# Shaping a minibinder against a helix and a strand edge

The surface this binder covers has two main parts: a helical face dotted with leucine and phenylalanine, and beside it the edge of a β-strand, whose backbone is available for hydrogen bonding. It belongs to an AgmX/PglI C-terminal domain-containing protein from Xanthomonadaceae.

The target sequence is: MTAFILLALQLATAPVSFEQAKVLADSYEASLSPSAKLALVKTQGGALGAAFEKCGSLAESPIKPFTVVAHVSEIGATDQTWLSGNSSLAQCVQRKLSTATFPANGGRSFYTSYEFTFEP

The 91-residue starting binder is: NKEEEKEELKEILYAIEGIIKALVALNKNLPPEKPVSSAQLKKELEDISEKQKKIVEKVIKEVLDYFEKNGEKGIQEKINELIEKYVEEEV

In silico complex, binder last:
């Protein structure tokens, strides 16, 4: 029974939907200590600054919210992203975030998300 | 102690520096009468104190006010100045 459950989980992990990836990102982020969250935010912030520098010309007021989820490999490379949102800004930001690198997480992959809400 | 509180605040402000720069980049492409003052801040700020949240908000506002008056010229130096100012003055 246990081996059956583990095998079924392996077979069900490809492909991962946006909703499934978002749940995994929220779970990972909730597991972090406050200092680990700040380190994650710092890395995300660097990637965001670079992304909006390239993509900002696509912004149109009012800016629609969007979310990018990223899977980060064992070596710290973003190797897959999911987008909820369809604006040109959102799509550009997703492409730029797909090249972001993170510090290696002890050789473990993880999910994380970038949730964009915009307030005047 | 006072020095530990200063280092914690500095760590927070430098952790969100990239988000501040993203807000500047976004606003340079928007009409000046409809600026954006926040993007992806609520989740990142859940674990810091209300005092620290207020300081973050003040730094963001002052950077965006500087940008409105001066554009991008000197913006990185202004960000660094404001971080050091608030670390020294609010702790």

The structures and outcomes here all come from computation, so treat them as plausible forecasts that no experiment has checked.

The binder's first helix lies along target Leu38, Leu48 and Phe52. A loop then passes target Ile63 and leads into a short strand, which pairs with the target's strand at Glu119. Each trial makes substitutions in the template, meaning the best binder so far, and is compared with it.

## The helix tip, the loop and their neighbours

N29H/Q40K scores level with the starting template. At the tip of the binder's helix, histidine rests on target Gly56 and Ser57 just as asparagine did. On the strand, lysine keeps glutamine's packing against target Tyr114 and Glu115 and adds hydrogen bonds to Gln44 and the Ser113 backbone. Binder Ser38 loses its backbone bond to target Glu119, however, so gains and losses may cancel.

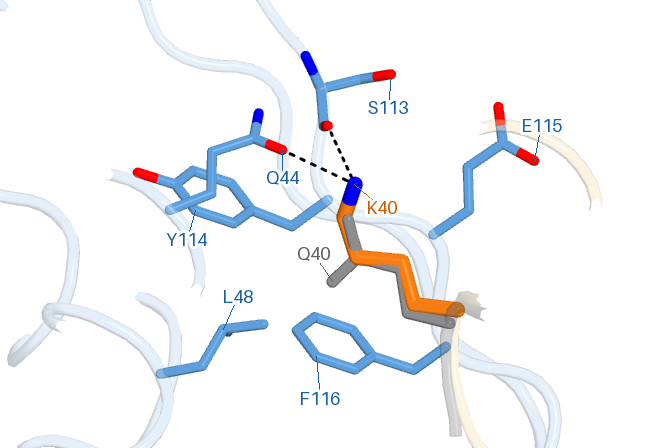
Q40K near target Gln44, Tyr114 and Glu115, with the old side chain in gray, the new one in orange and target residues in blue. Here and below, any dashes link polar atoms that lie close in one sampled model; the description keeps to bonds found in a majority of the models.

L30A underperforms in silico. The binder's loop leucine reaches target Ala59, Ser61 and Ile63, whereas the shorter alanine touches only Ala59 and Glu60. The strand pairing also shifts, losing backbone bonds at target Glu119 and forming others at Glu115 and Thr117. Leucine may help seat the loop and the strand that follows.

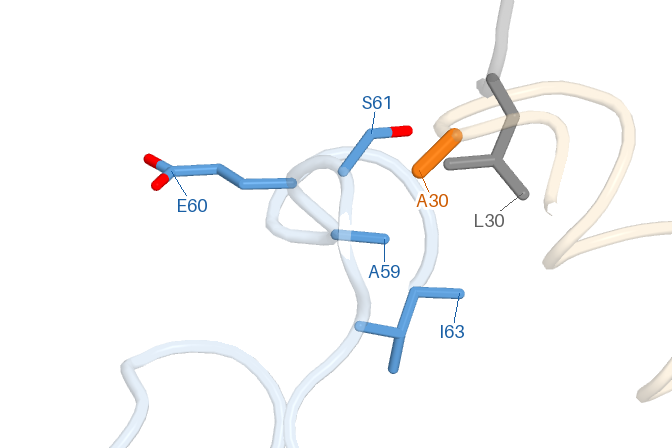
L30A beside target Ala59, Glu60, Ser61 and Ile63.

A15E/A39Q is predicted to bind far more weakly. The helix alanine at 15 sits against target Leu38, and glutamate keeps that contact while reaching Lys42. The strand alanine at 39 packs against target Phe118, but glutamine only grazes it and its neighbours. Both substitutions bring polar groups to greasy surfaces, and either could be responsible.

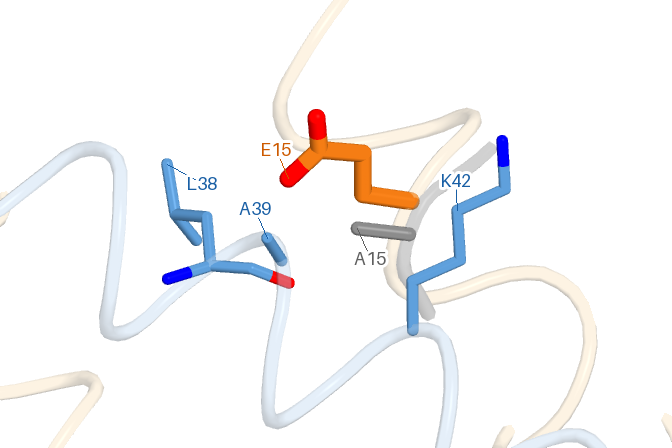
A15E next to target Leu38 and Lys42.

With L26I/S38I, the modelled interaction is about unchanged. Binder Leu26 lies on a hydrophobic patch formed by target Phe52, Ile63 and Phe118. Isoleucine keeps the first two and trades Phe118 for Ala59 and Leu89. Binder Ile38 gives up serine's backbone bond to target Glu119 and just brushes Thr117, yet the pair is tolerated.

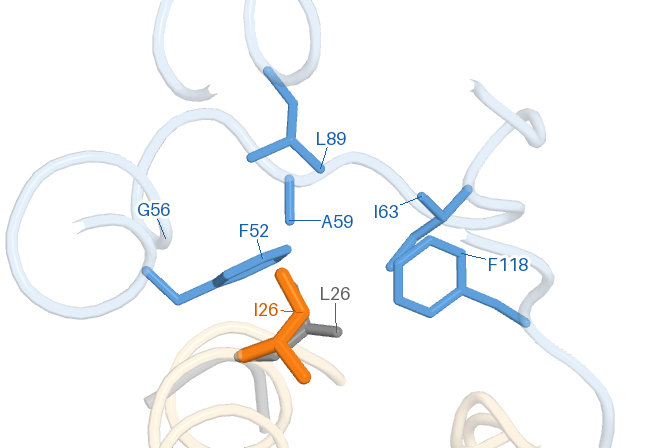
L26I among target Phe52, Ala59, Ile63, Leu89 and Phe118.

N29D also ties with the template. Aspartate has nearly the shape of asparagine, keeps the packing on target Gly56 and Ser57, and adds a hydrogen bond to the Ser57 backbone, with no evident benefit.

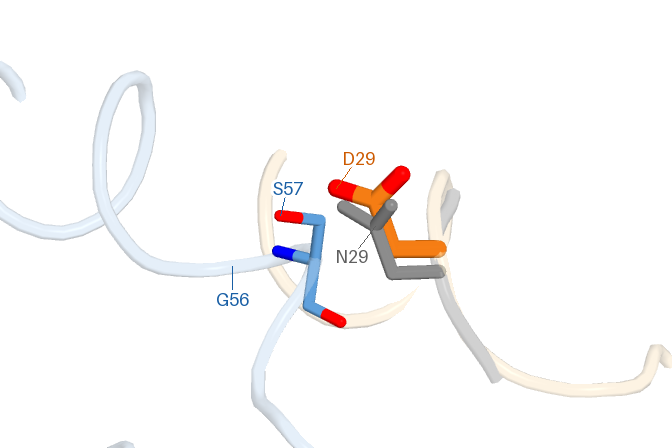
N29D alongside target Gly56 and Ser57.

N29I scores below the template. Isoleucine holds on to target Ser57 but loses Gly56, and farther along, binder Val36 leaves target Phe118 and hydrogen bonds at the start of the strand disappear. A branched, nonpolar side chain seems to fit this helix tip less well than the polar ones tried.

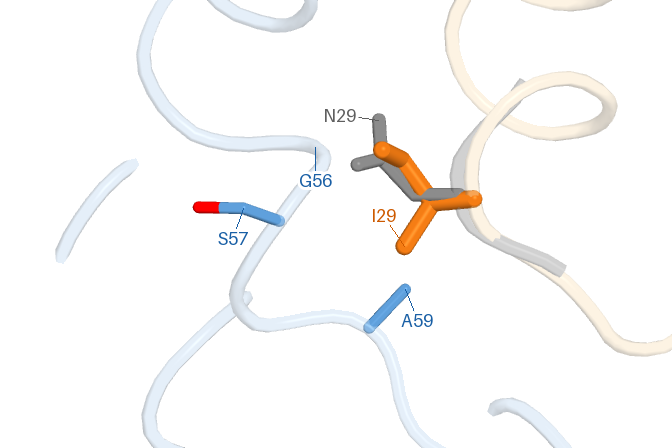
N29I near target Gly56, Ser57 and Ala59.

L30P/Q40M performs much like the template in silico. Proline abandons the loop leucine's contacts and touches only target Ser57. Methionine, meanwhile, packs against target Leu48, Glu115 and Phe116 and forms a backbone bond with Thr117. Better strand contacts could be paying for a poorer loop, though the pair cannot show this.

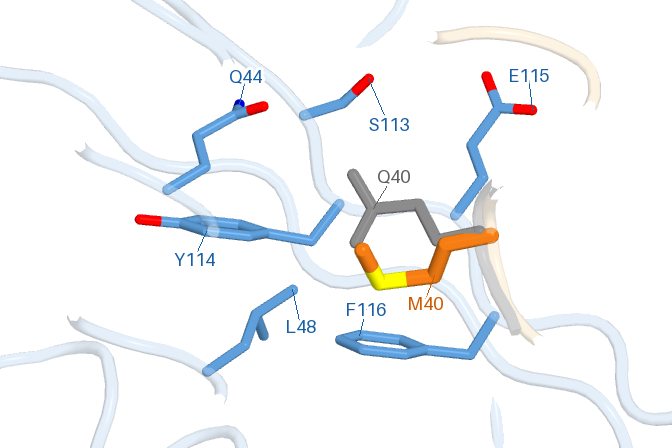
Q40M near target Leu48, Tyr114, Glu115 and Phe116.

## The patch around target Phe52 and Phe118

L26R makes the modelled interaction much weaker. The variant has no reliable bound arrangement, so its contacts cannot be read. Leucine's surroundings suggest a reason: target Phe52, Ile63 and Phe118 offer little to stabilize a long, charged side chain.

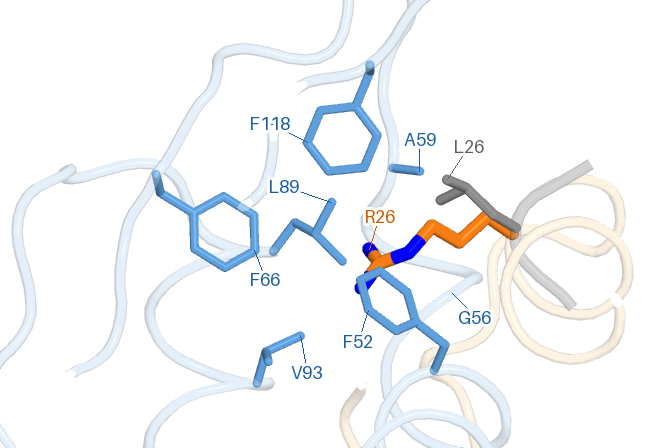
L26R laid onto the earlier design's pose, near target Phe52, Leu89 and Phe118.

L26Q likewise falls far below the template. Glutamine still touches both target phenylalanines but loses Ile63, and the strand's hydrogen bonds move from target Glu119 toward Glu115 and Thr117. Even an uncharged amide appears costly here, probably because it gives up water without finding a polar partner.

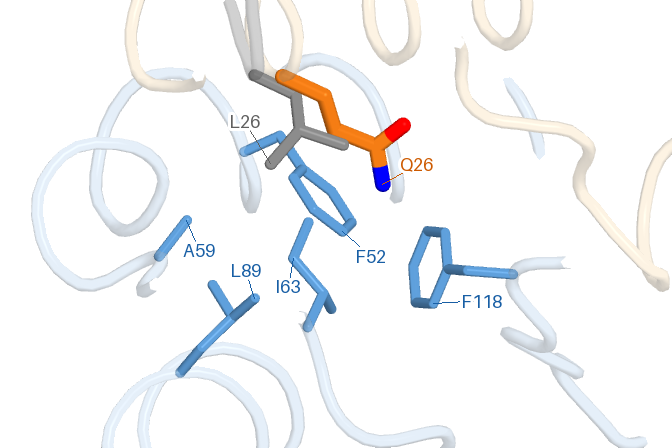
L26Q facing target Phe52, Ile63 and Phe118.

A39M outperforms the template in silico and takes its place. Where the strand alanine reached only target Phe118, methionine spans Phe52, Phe116 and Phe118. Its flexible, nonpolar chain plausibly fills space between the aromatic rings and ties the binder to both the target's helix and its strand. Glutamine, of similar length but polar, barely engaged those rings.

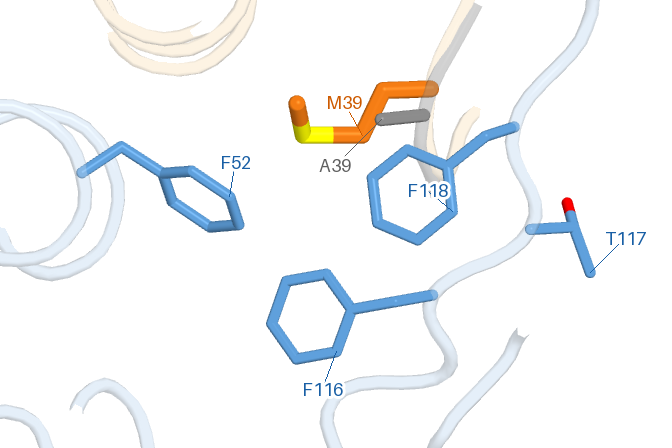
A39M with target Phe52, Phe116 and Phe118.

L26P is predicted to bind much more weakly than the new template. Proline retains only target Phe52 from leucine's patch, and binder Lys28 loses its salt bridge to target Glu53. Proline is short and cannot donate a helical backbone hydrogen bond, so it probably disturbs the helix as well as leaving the patch underfilled.

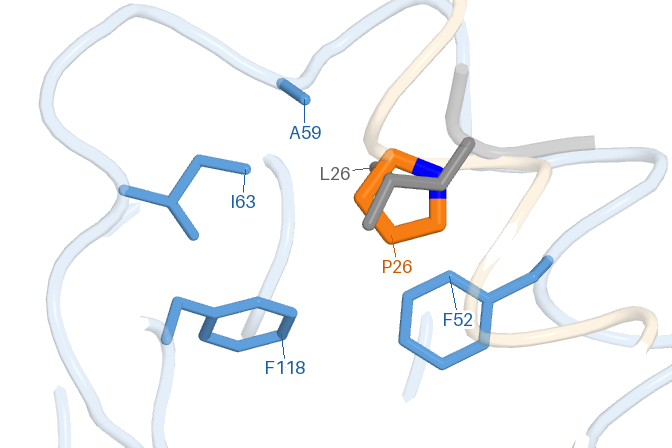
L26P near target Phe52, Ile63 and Phe118.

## Target Leu38 and the strand edge

A15E/S38L underperforms by a wide margin in silico. Glutamate touches target Leu38 and Lys42, as alanine does in this template, and leucine preserves serine's contacts with target Glu119. Binder Glu11 loses its contact with target Leu38, but the contacts otherwise explain little. Glu15 is common to two steep declines, which makes a charge against Leu38 the likely culprit, although it is never tested alone.

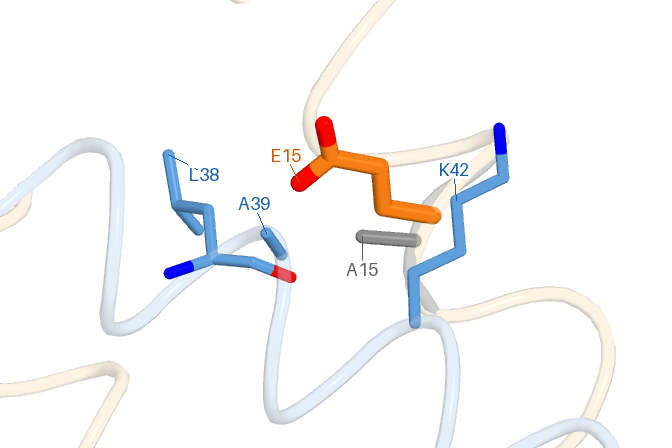
A15E beside target Leu38, Ala39 and Lys42.

Q40K/L41N is predicted to bind more tightly and becomes the template, with Met39 retained. Binder Leu41 has no steady contact with the target. Asparagine there hydrogen-bonds to target Gln44 and the Glu115 backbone, and packs against Leu48, Tyr114 and Phe116. Binder Lys40 keeps the backbone bond to target Thr117 but sheds glutamine's packing, while binder Lys42 gains a backbone bond to target Glu115.

The strand pairing thus grows longer. Q40K came with no gain in its earlier combination, which points toward Asn41, but the two substitutions may work together.

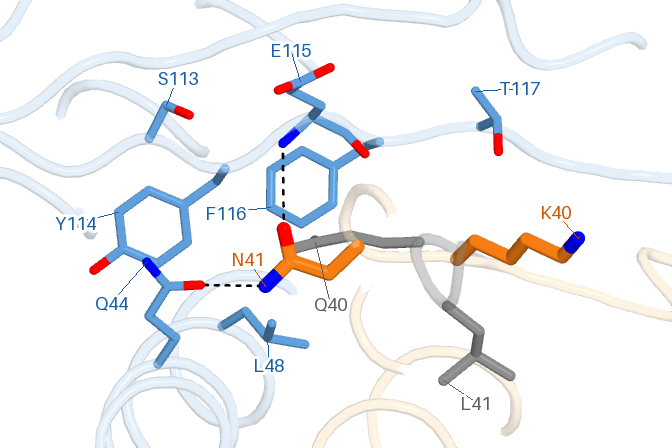
Q40K/L41N along target Gln44, Leu48, Tyr114, Glu115, Phe116 and Thr117.

N41W scores below this template. Tryptophan touches more of the target, adding Val41 and Gly45, and still hydrogen-bonds to Gln44 and Glu115. But binder Ile19 leaves target Leu48, and binder Lys42 loses a hydrogen bond to target Ser113. The bulky ring may gain its contacts by displacing its neighbours.

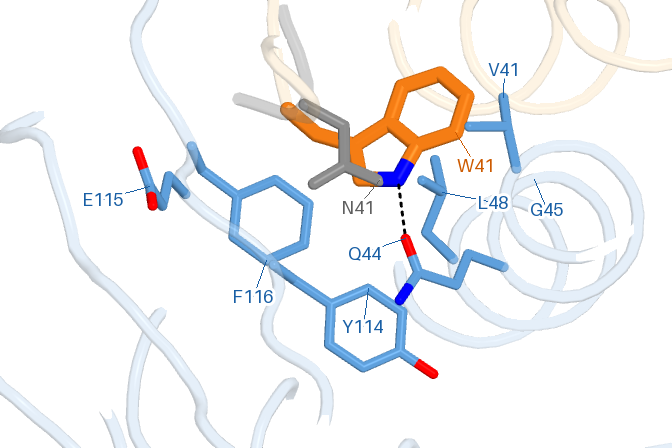
N41W among target Val41, Gln44, Gly45, Leu48, Tyr114 and Phe116.

N41V weakens the modelled interaction too. Valine packs on target Leu48 and Phe116, but loses Tyr114 and the hydrogen bonds to Gln44 and Glu115. Together with the tryptophan result, this suggests that the site favors a side chain that is both compact and able to hydrogen-bond.

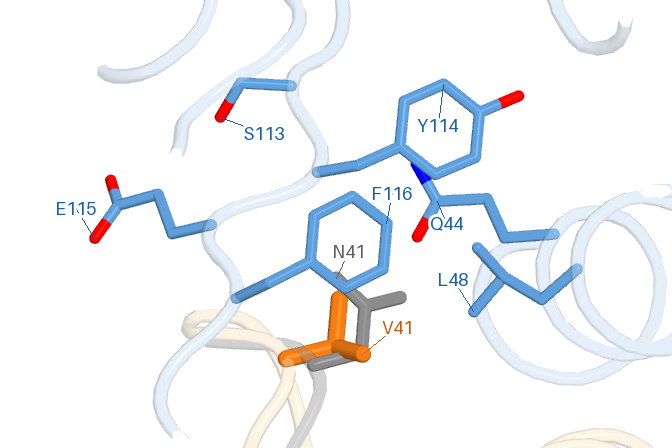
N41V near target Gln44, Leu48, Glu115 and Phe116.

## The helix face and the strand's flanks

A15S/A22V underperforms in silico. Serine keeps target Lys42 but loses Leu38, while valine adds Leu48 to alanine's contact with Phe52. Binder Ile19 and Met39 then lose their contacts with target Leu48 and Phe52, respectively. Valine may crowd a close-fitting helix face, or serine may be too polar, and this trial cannot separate the two.

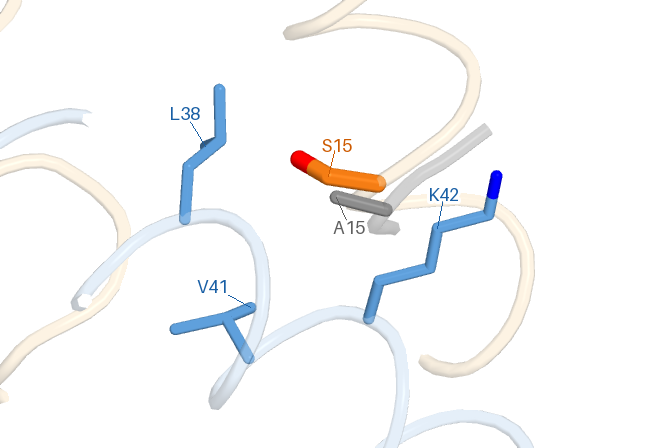
A15S by target Leu38, Val41 and Lys42.

M39L leaves the predicted binding about where it was. Leucine reaches target Phe52 and Phe118 but misses Phe116. A sizeable nonpolar side chain bridging the first two rings appears to be enough, and the template keeps methionine.

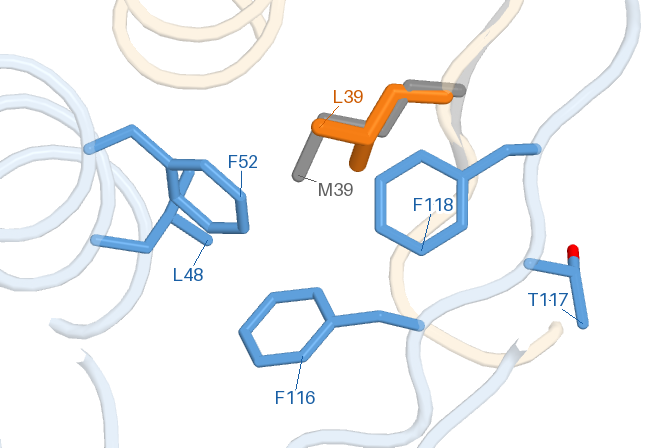
M39L with target Phe52, Phe116 and Phe118.

A25V/K42E is predicted to bind more weakly. On the helix, valine keeps alanine's contact with target Phe52 and adds Glu53. Just past the strand, binder Lys42 forms salt bridges with target Glu29 and Glu115 and hydrogen bonds with Ser113, whereas glutamate makes no lasting contact. Binder Lys43 picks up a bridge to target Glu29, evidently without making up the difference. Charge reversal beside two acidic residues is the likelier cause, though valine may contribute.

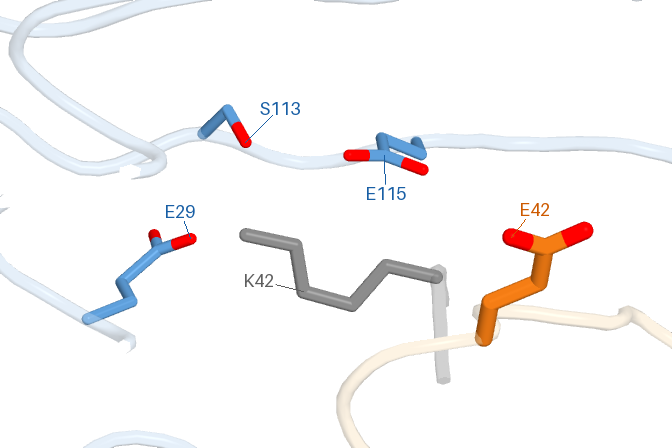
K42E opposite target Glu29, Ser113 and Glu115.

P35L scores below the template. Both side chains only skim target Pro120, so direct contact does not account for the decline. Elsewhere, binder Leu30 comes away from target Ala59 and Glu60, and binder Asn41 from target Leu48. Proline's rigidity may help shape the loop as it enters the strand.

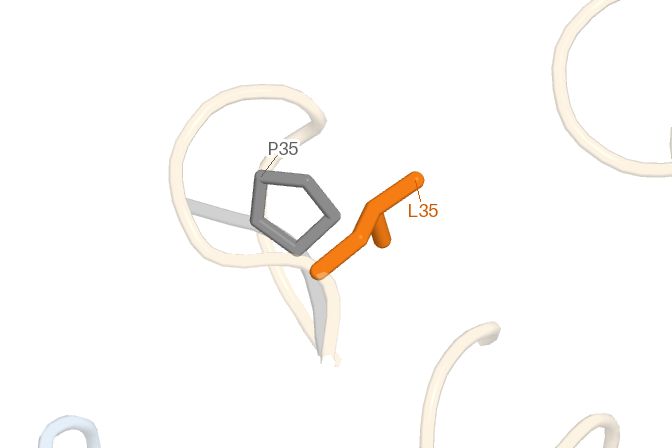
P35L in the binder's loop, with no target residue close enough to be drawn.

## What this target wants

The best design carries A39M/Q40K/L41N and is predicted to bind more tightly than the starting binder, with a confidently modelled interface.

Its sequence is: NKEEEKEELKEILYAIEGIIKALVALNKNLPPEKPVSSMKNKKELEDISEKQKKIVEKVIKEVLDYFEKNGEKGIQEKINELIEKYVEEEV

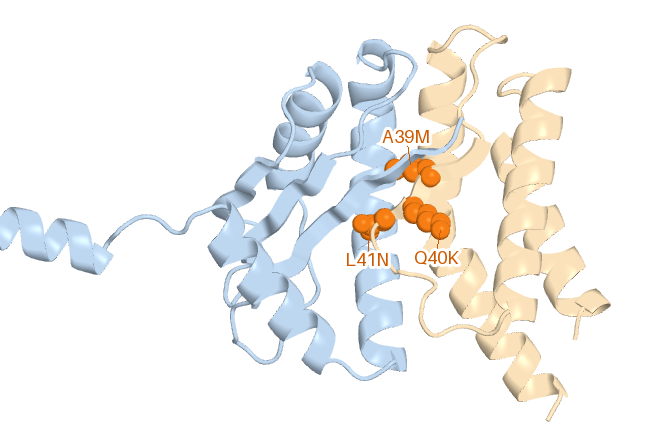
The whole final complex, with the target in pale blue, the binder in pale orange and the side chains that differ from the start as orange spheres.

The predictions favor a hydrophobic centre over target Phe52 and Phe118. That calls for leucine, or possibly isoleucine, at binder position 26, and methionine or leucine at 39. Arginine, glutamine and proline at 26 are all strongly disfavored.

Along the strand, the models favor backbone pairing from target Glu115 to Glu119, with a compact hydrogen-bonding asparagine at binder position 41 in preference to valine or tryptophan. Binder position 40 appears more permissive. Lysine at 42 suits target Glu29 and Glu115, so an acidic residue there is best avoided.

On the binder's helix, alanines at 15, 22 and 25 are the safer choice, though that evidence comes only from paired substitutions, and glutamate at 15 is especially suspect. At the helix tip and in the loop, the predictions favor a polar residue over isoleucine at 29, leucine over alanine at 30, and keeping proline at 35, even though it hardly meets the target.